# Nanobody mutations against a bacterial YbjN domain-containing protein

Target, a YbjN domain-containing protein: MRTTQDIENYLTQLGADYKVIKEGLWMVNLKDVDIDNLVISYVPPLVVFRINLMPVPEKRREEFFKRLLELNAMEMIHGAYGLEGDKIVLIDTLQVENLDLNEIQASIEALYFAVSHHFQELTAYLK

Starting nanobody (both chains are numbered sequentially): EVQLVESGGGLVQPGGSLRLSCAASGRTDSVVGFGWFRQAPGKGRELVASISAVIPYTYYPDSVEGRFTISRDNAKRMVYLQMNSLRAEDTAVYYCAARSVYRPVGEYDYWGQGTQVTVSS

Every structure and binding effect described here comes from computation, not experiment.

## Candidate 1: Pro56 to Ala

One would expect the Pro56 to Ala variant to bind more weakly than the starting design, our first incumbent. The CDR2 proline rests against target Gly15, whereas the mutant cannot be placed reliably. The rigid ring may help shape the loop.

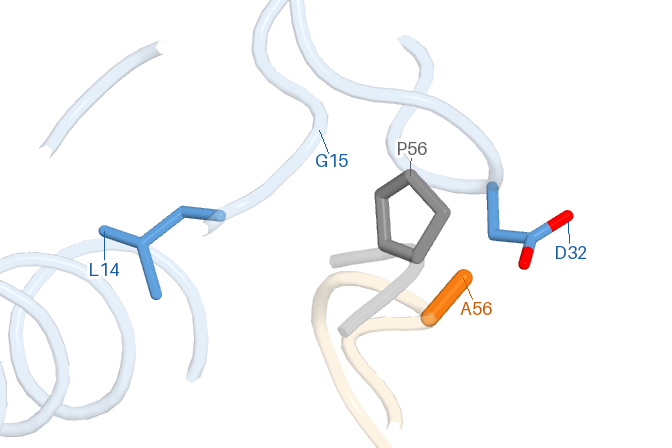
Pro56 to Ala near target Leu14 and Gly15, with the old side chain gray, the new one orange and target residues blue. Dashes in these pictures mark polar contacts in a single prediction; only those that persist from model to model count as bonds in the text.

## Candidate 2: Ser52 to Val

For Ser52 to Val, the prediction is much weaker binding. This CDR2 serine hydrogen-bonds to target Glu109. Valine has no hydroxyl to offer the carboxylate, which may explain why no dependable complex emerges.

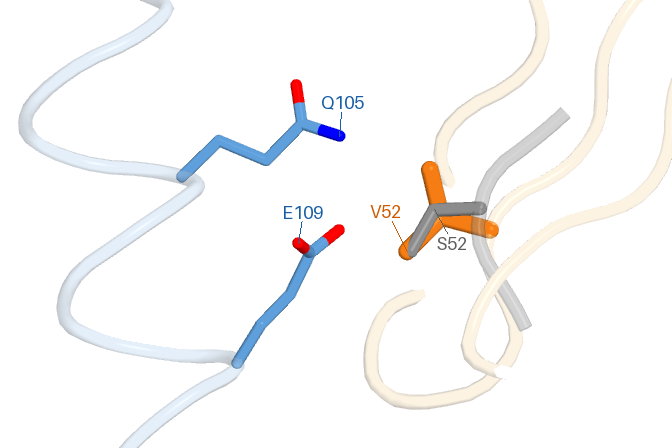
Ser52 to Val beside target Gln105 and Glu109.

## Candidate 3: Val105 to Leu

Versus the incumbent, the Val105 to Leu variant is predicted to be the weaker binder. In CDR3, valine fits against target Asn102, Gln105 and Ala106. The mutant's placement is uncertain, but leucine may be too long for this helical surface.

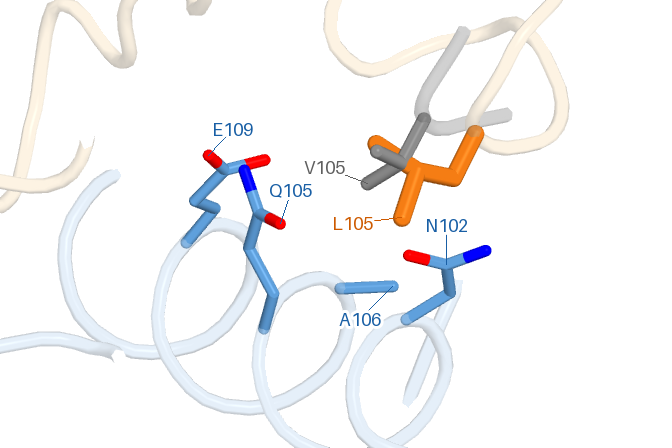
Val105 to Leu with target Asn102, Gln105 and Ala106.

## Candidate 4: Ser52 to Lys and Arg99 to Tyr

If Ser52 is changed to Lys and Arg99 to Tyr, the nanobody is expected to bind far less strongly. Both original residues engage target Glu109, the CDR3 arginine through a salt bridge. No convincing arrangement is found, so lysine's charge apparently cannot replace them, although neither mutation can be blamed individually.

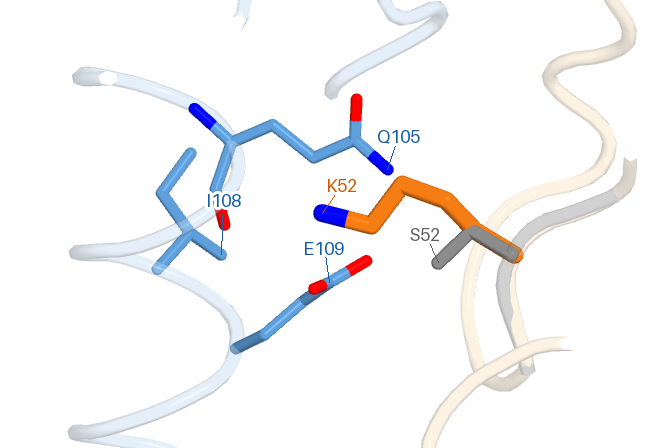
Ser52 to Lys near target Gln105 and Glu109, with the variant laid onto the earlier design's pose.

## Candidate 5: Pro56 to Arg and Tyr57 to Phe

Together, Pro56 to Arg and Tyr57 to Phe seem to hurt predicted binding badly. Tyr57 in CDR2 lies across target Gln13, Leu14, Leu101 and Gln105. The mutant, whose contacts are unresolved, loses both the tyrosine hydroxyl and the proline ring, and either could matter.

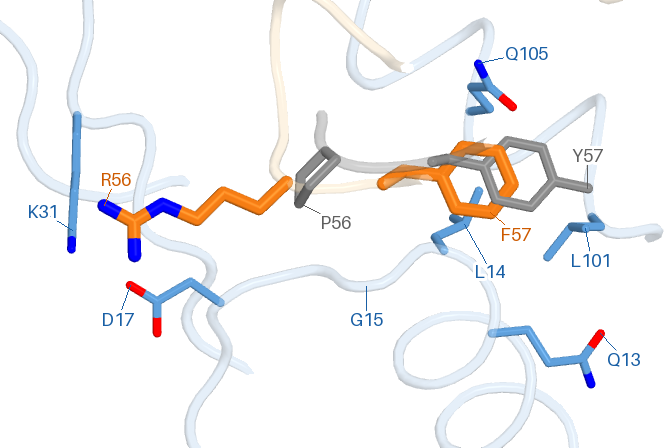
Pro56 to Arg and Tyr57 to Phe near target Gln13, Leu14, Gly15, Leu101 and Gln105.

## Candidate 6: Val32 to Tyr

With Val32 to Tyr, computed affinity falls far below the incumbent's. The compact CDR1 valine sits against target Glu109. An aromatic ring plausibly crowds this spot, though there is no trustworthy model to confirm it.

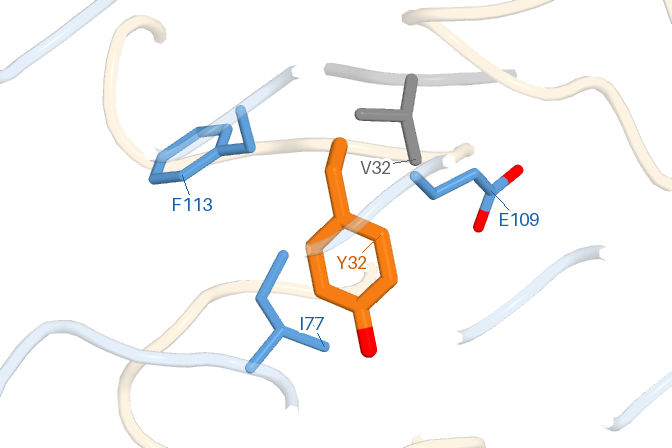
Val32 to Tyr with target Ile77, Glu109 and Phe113.

## Candidate 7: Asp29 to His and Val101 to Trp

One would expect Asp29 to His with Val101 to Trp to bind far more weakly. Asp29 in CDR1 touches and hydrogen-bonds to target His117, while Val101 in CDR3 meets target Ala110 and Phe113. The mutant's position is unclear. Tryptophan may be too bulky, but its effect cannot be separated from histidine's.

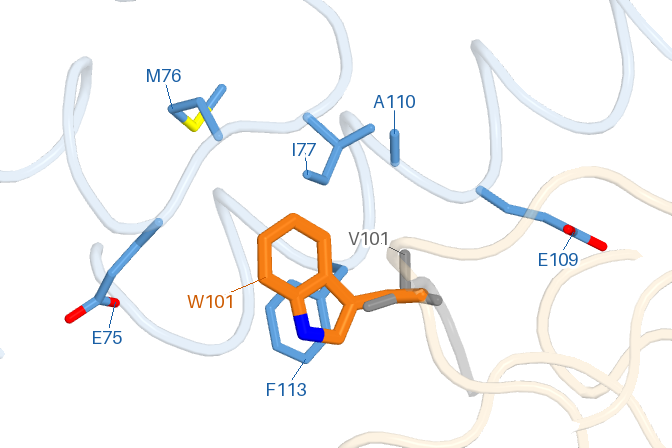
Val101 to Trp among target Ile77, Ala110 and Phe113.

## Candidate 8: Val32 to Arg and Val54 to Asn

For Val32 to Arg with Val54 to Asn, the prediction is weakened binding. Both valines touch target Glu109, and Val54 in CDR2 also meets target Tyr112. Arginine could in principle pair with the glutamate, but no reliable complex forms in the model. Compact nonpolar groups may suit one or both sites better.

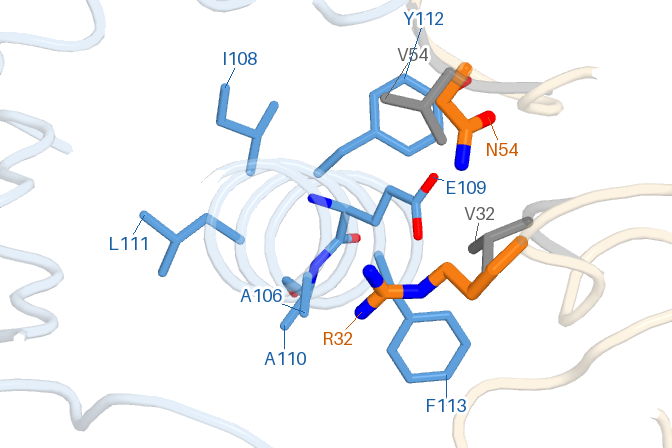
Val32 to Arg and Val54 to Asn near target Glu109, Tyr112 and Phe113, with the variant laid onto the earlier design's pose.

## Candidate 9: Ile55 to Leu

Versus the incumbent, the Ile55 to Leu variant is predicted to be the stronger binder. In CDR2, isoleucine reaches only target Leu14, while leucine adds target Ala16 and Ile108. Branching farther from the backbone seems to fit this hydrophobic patch better. This candidate becomes the incumbent.

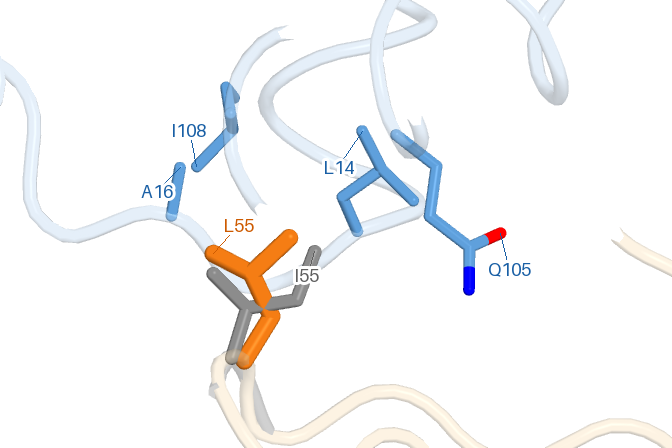
Ile55 to Leu with target Leu14, Ala16 and Ile108.

## Candidate 10: Val101 to Pro

If Val101 is changed to Pro, the nanobody is expected to bind about as strongly. In the incumbent, valine touches target Ile77, Ala110 and Phe113, of which proline keeps only Phe113. Binder Val32 also replaces Ser30 against that ring, perhaps offsetting the loss. The incumbent stays.

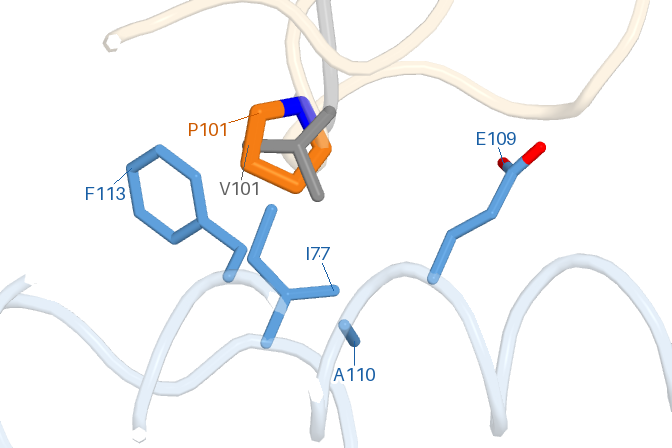
Val101 to Pro with target Ile77, Ala110 and Phe113.

## Candidate 11: Arg99 to His

Arg99 to His seems to hurt predicted binding severely, and the complex becomes uncertain. Shorter and mostly uncharged, histidine is unlikely to reproduce the salt bridge to target Glu109. The tyrosine in candidate 4 shares this shortcoming.

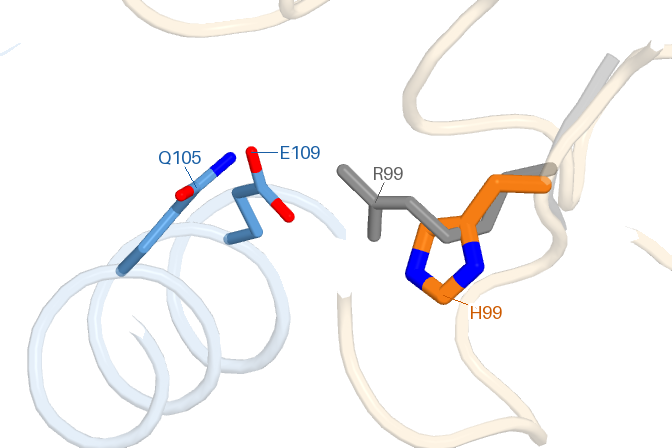
Arg99 to His beside target Gln105 and Glu109.

## Candidate 12: Val101 to Pro and Pro104 to Lys

With Val101 to Pro and Pro104 to Lys, computed affinity rises above the incumbent's. The contacts shift as in candidate 10, and binder Asp29 also stops packing against target His117. Since Pro101 alone makes little difference, the gain points to Lys104, alone or in combination. The contacts do not explain it, as neither residue at this CDR3 position touches the target consistently. Both mutations pass into the new incumbent.

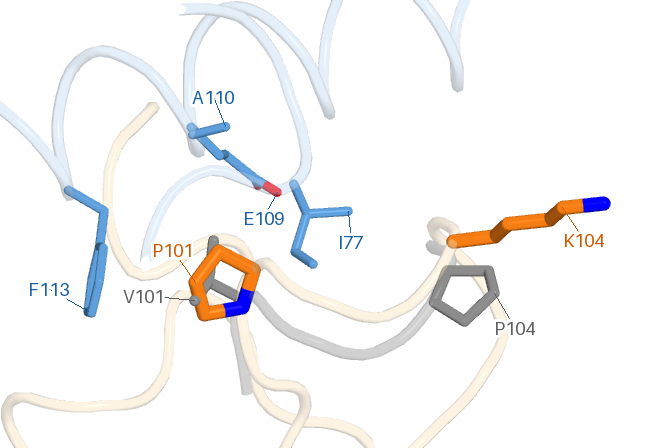
Val101 to Pro and Pro104 to Lys, with target Ile77, Ala110 and Phe113.

## Candidate 13: Pro101 to Glu

One would expect the Pro101 to Glu variant to bind much more weakly. Proline leans on target Phe113, whereas the mutant has no well-defined placement. A carboxylate is probably unwelcome on this nonpolar patch, close to target Glu109.

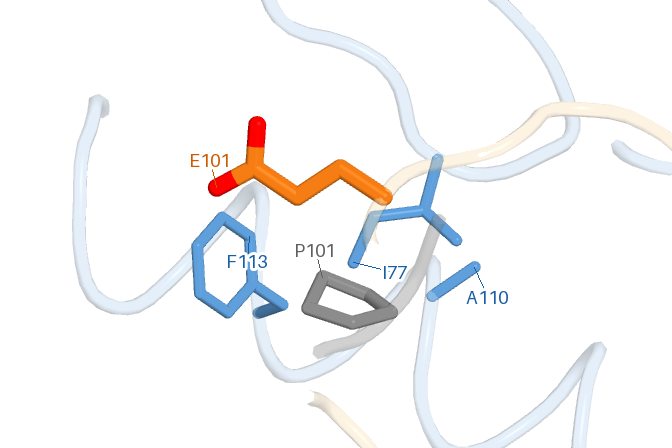
Pro101 to Glu among target Ile77, Ala110 and Phe113.

## Candidate 14: Asp29 to Gln and Pro101 to Met

For Asp29 to Gln with Pro101 to Met, the prediction is greatly weakened binding. Gln29 touches target His117 but lacks Asp29's backbone hydrogen bond to it. Met101 still meets target Phe113, while binder Val32 loses that contact. Either mutation could be responsible.

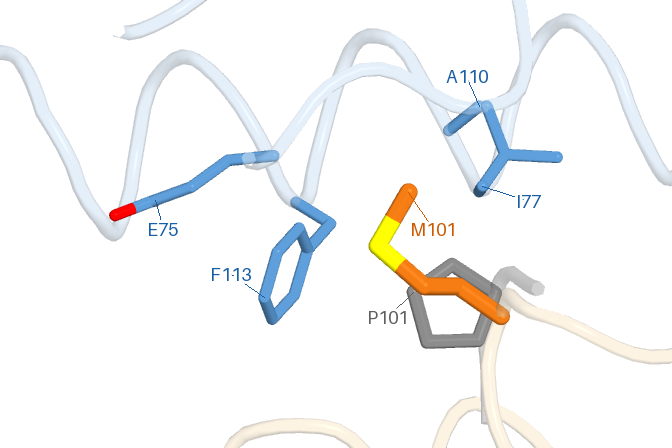
Pro101 to Met with target Ile77, Ala110 and Phe113.

## Candidate 15: Tyr102 to Asn

Versus the incumbent, the Tyr102 to Asn variant is predicted to be the stronger binder. This CDR3 position trades packing against target Ile77 for a backbone hydrogen bond to target His78. Binder Pro101 now reaches target Ala110, and binder Lys104 meets target Glu103. The smaller side chain may let the loop settle closer. This candidate becomes the incumbent.

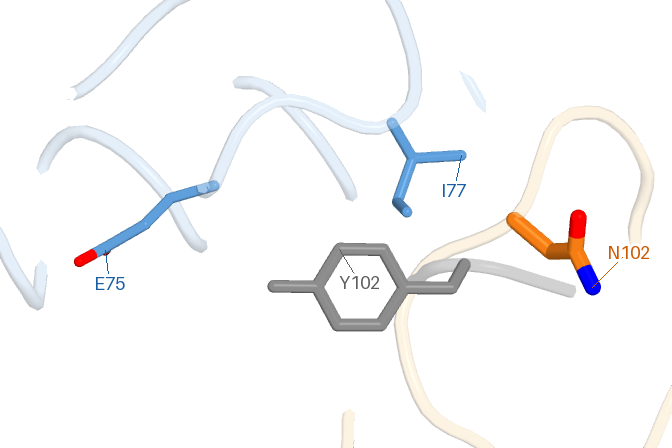
Tyr102 to Asn near target Glu75 and Ile77.

## The resulting design

The best design overall carries Ile55 to Leu, Val101 to Pro, Tyr102 to Asn and Pro104 to Lys, and is predicted to bind far better than the start.

Final nanobody: EVQLVESGGGLVQPGGSLRLSCAASGRTDSVVGFGWFRQAPGKGRELVASISAVLPYTYYPDSVEGRFTISRDNAKRMVYLQMNSLRAEDTAVYYCAARSPNRKVGEYDYWGQGTQVTVSS

In its confidently modelled interface, Lys104 also forms a salt bridge with target Asp100, and Arg103 rests against target His78.

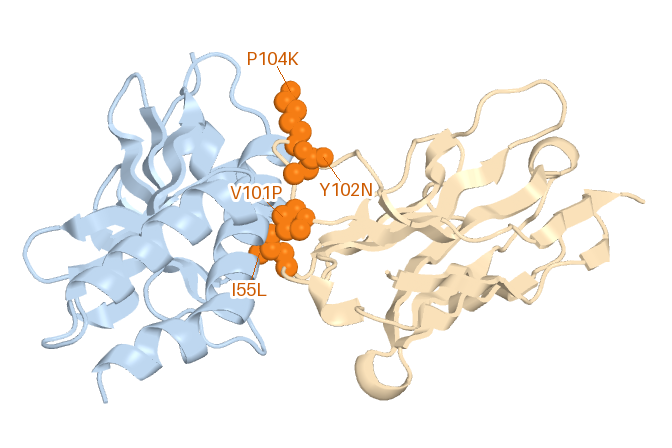
The final complex, with the target pale blue, the binder pale orange and side chains that differ from the start as orange spheres.

## What this target wants

The predictions favor surrounding target Glu109 with a small hydrogen-bond donor at binder position 52, arginine at 99 and compact valines at 32 and 54. In CDR2, they favor Leu55 on the hydrophobic patch of target Leu14, Ala16 and Ile108, with Pro56 and Tyr57 retained alongside.

In CDR3, they favor valine or proline at 101 against target Phe113, Asn102 with its backbone bonded to target His78, Lys104 near target Asp100 and Glu103, and valine at 105. In CDR1, Asp29 keeps a backbone hydrogen bond to target His117, though its replacements are tested only alongside other mutations.

The predictions disfavor removing Glu109's polar partners, replacing Pro56, enlarging positions 32 or 105, and placing a negative charge, or possibly a large side chain, at 101.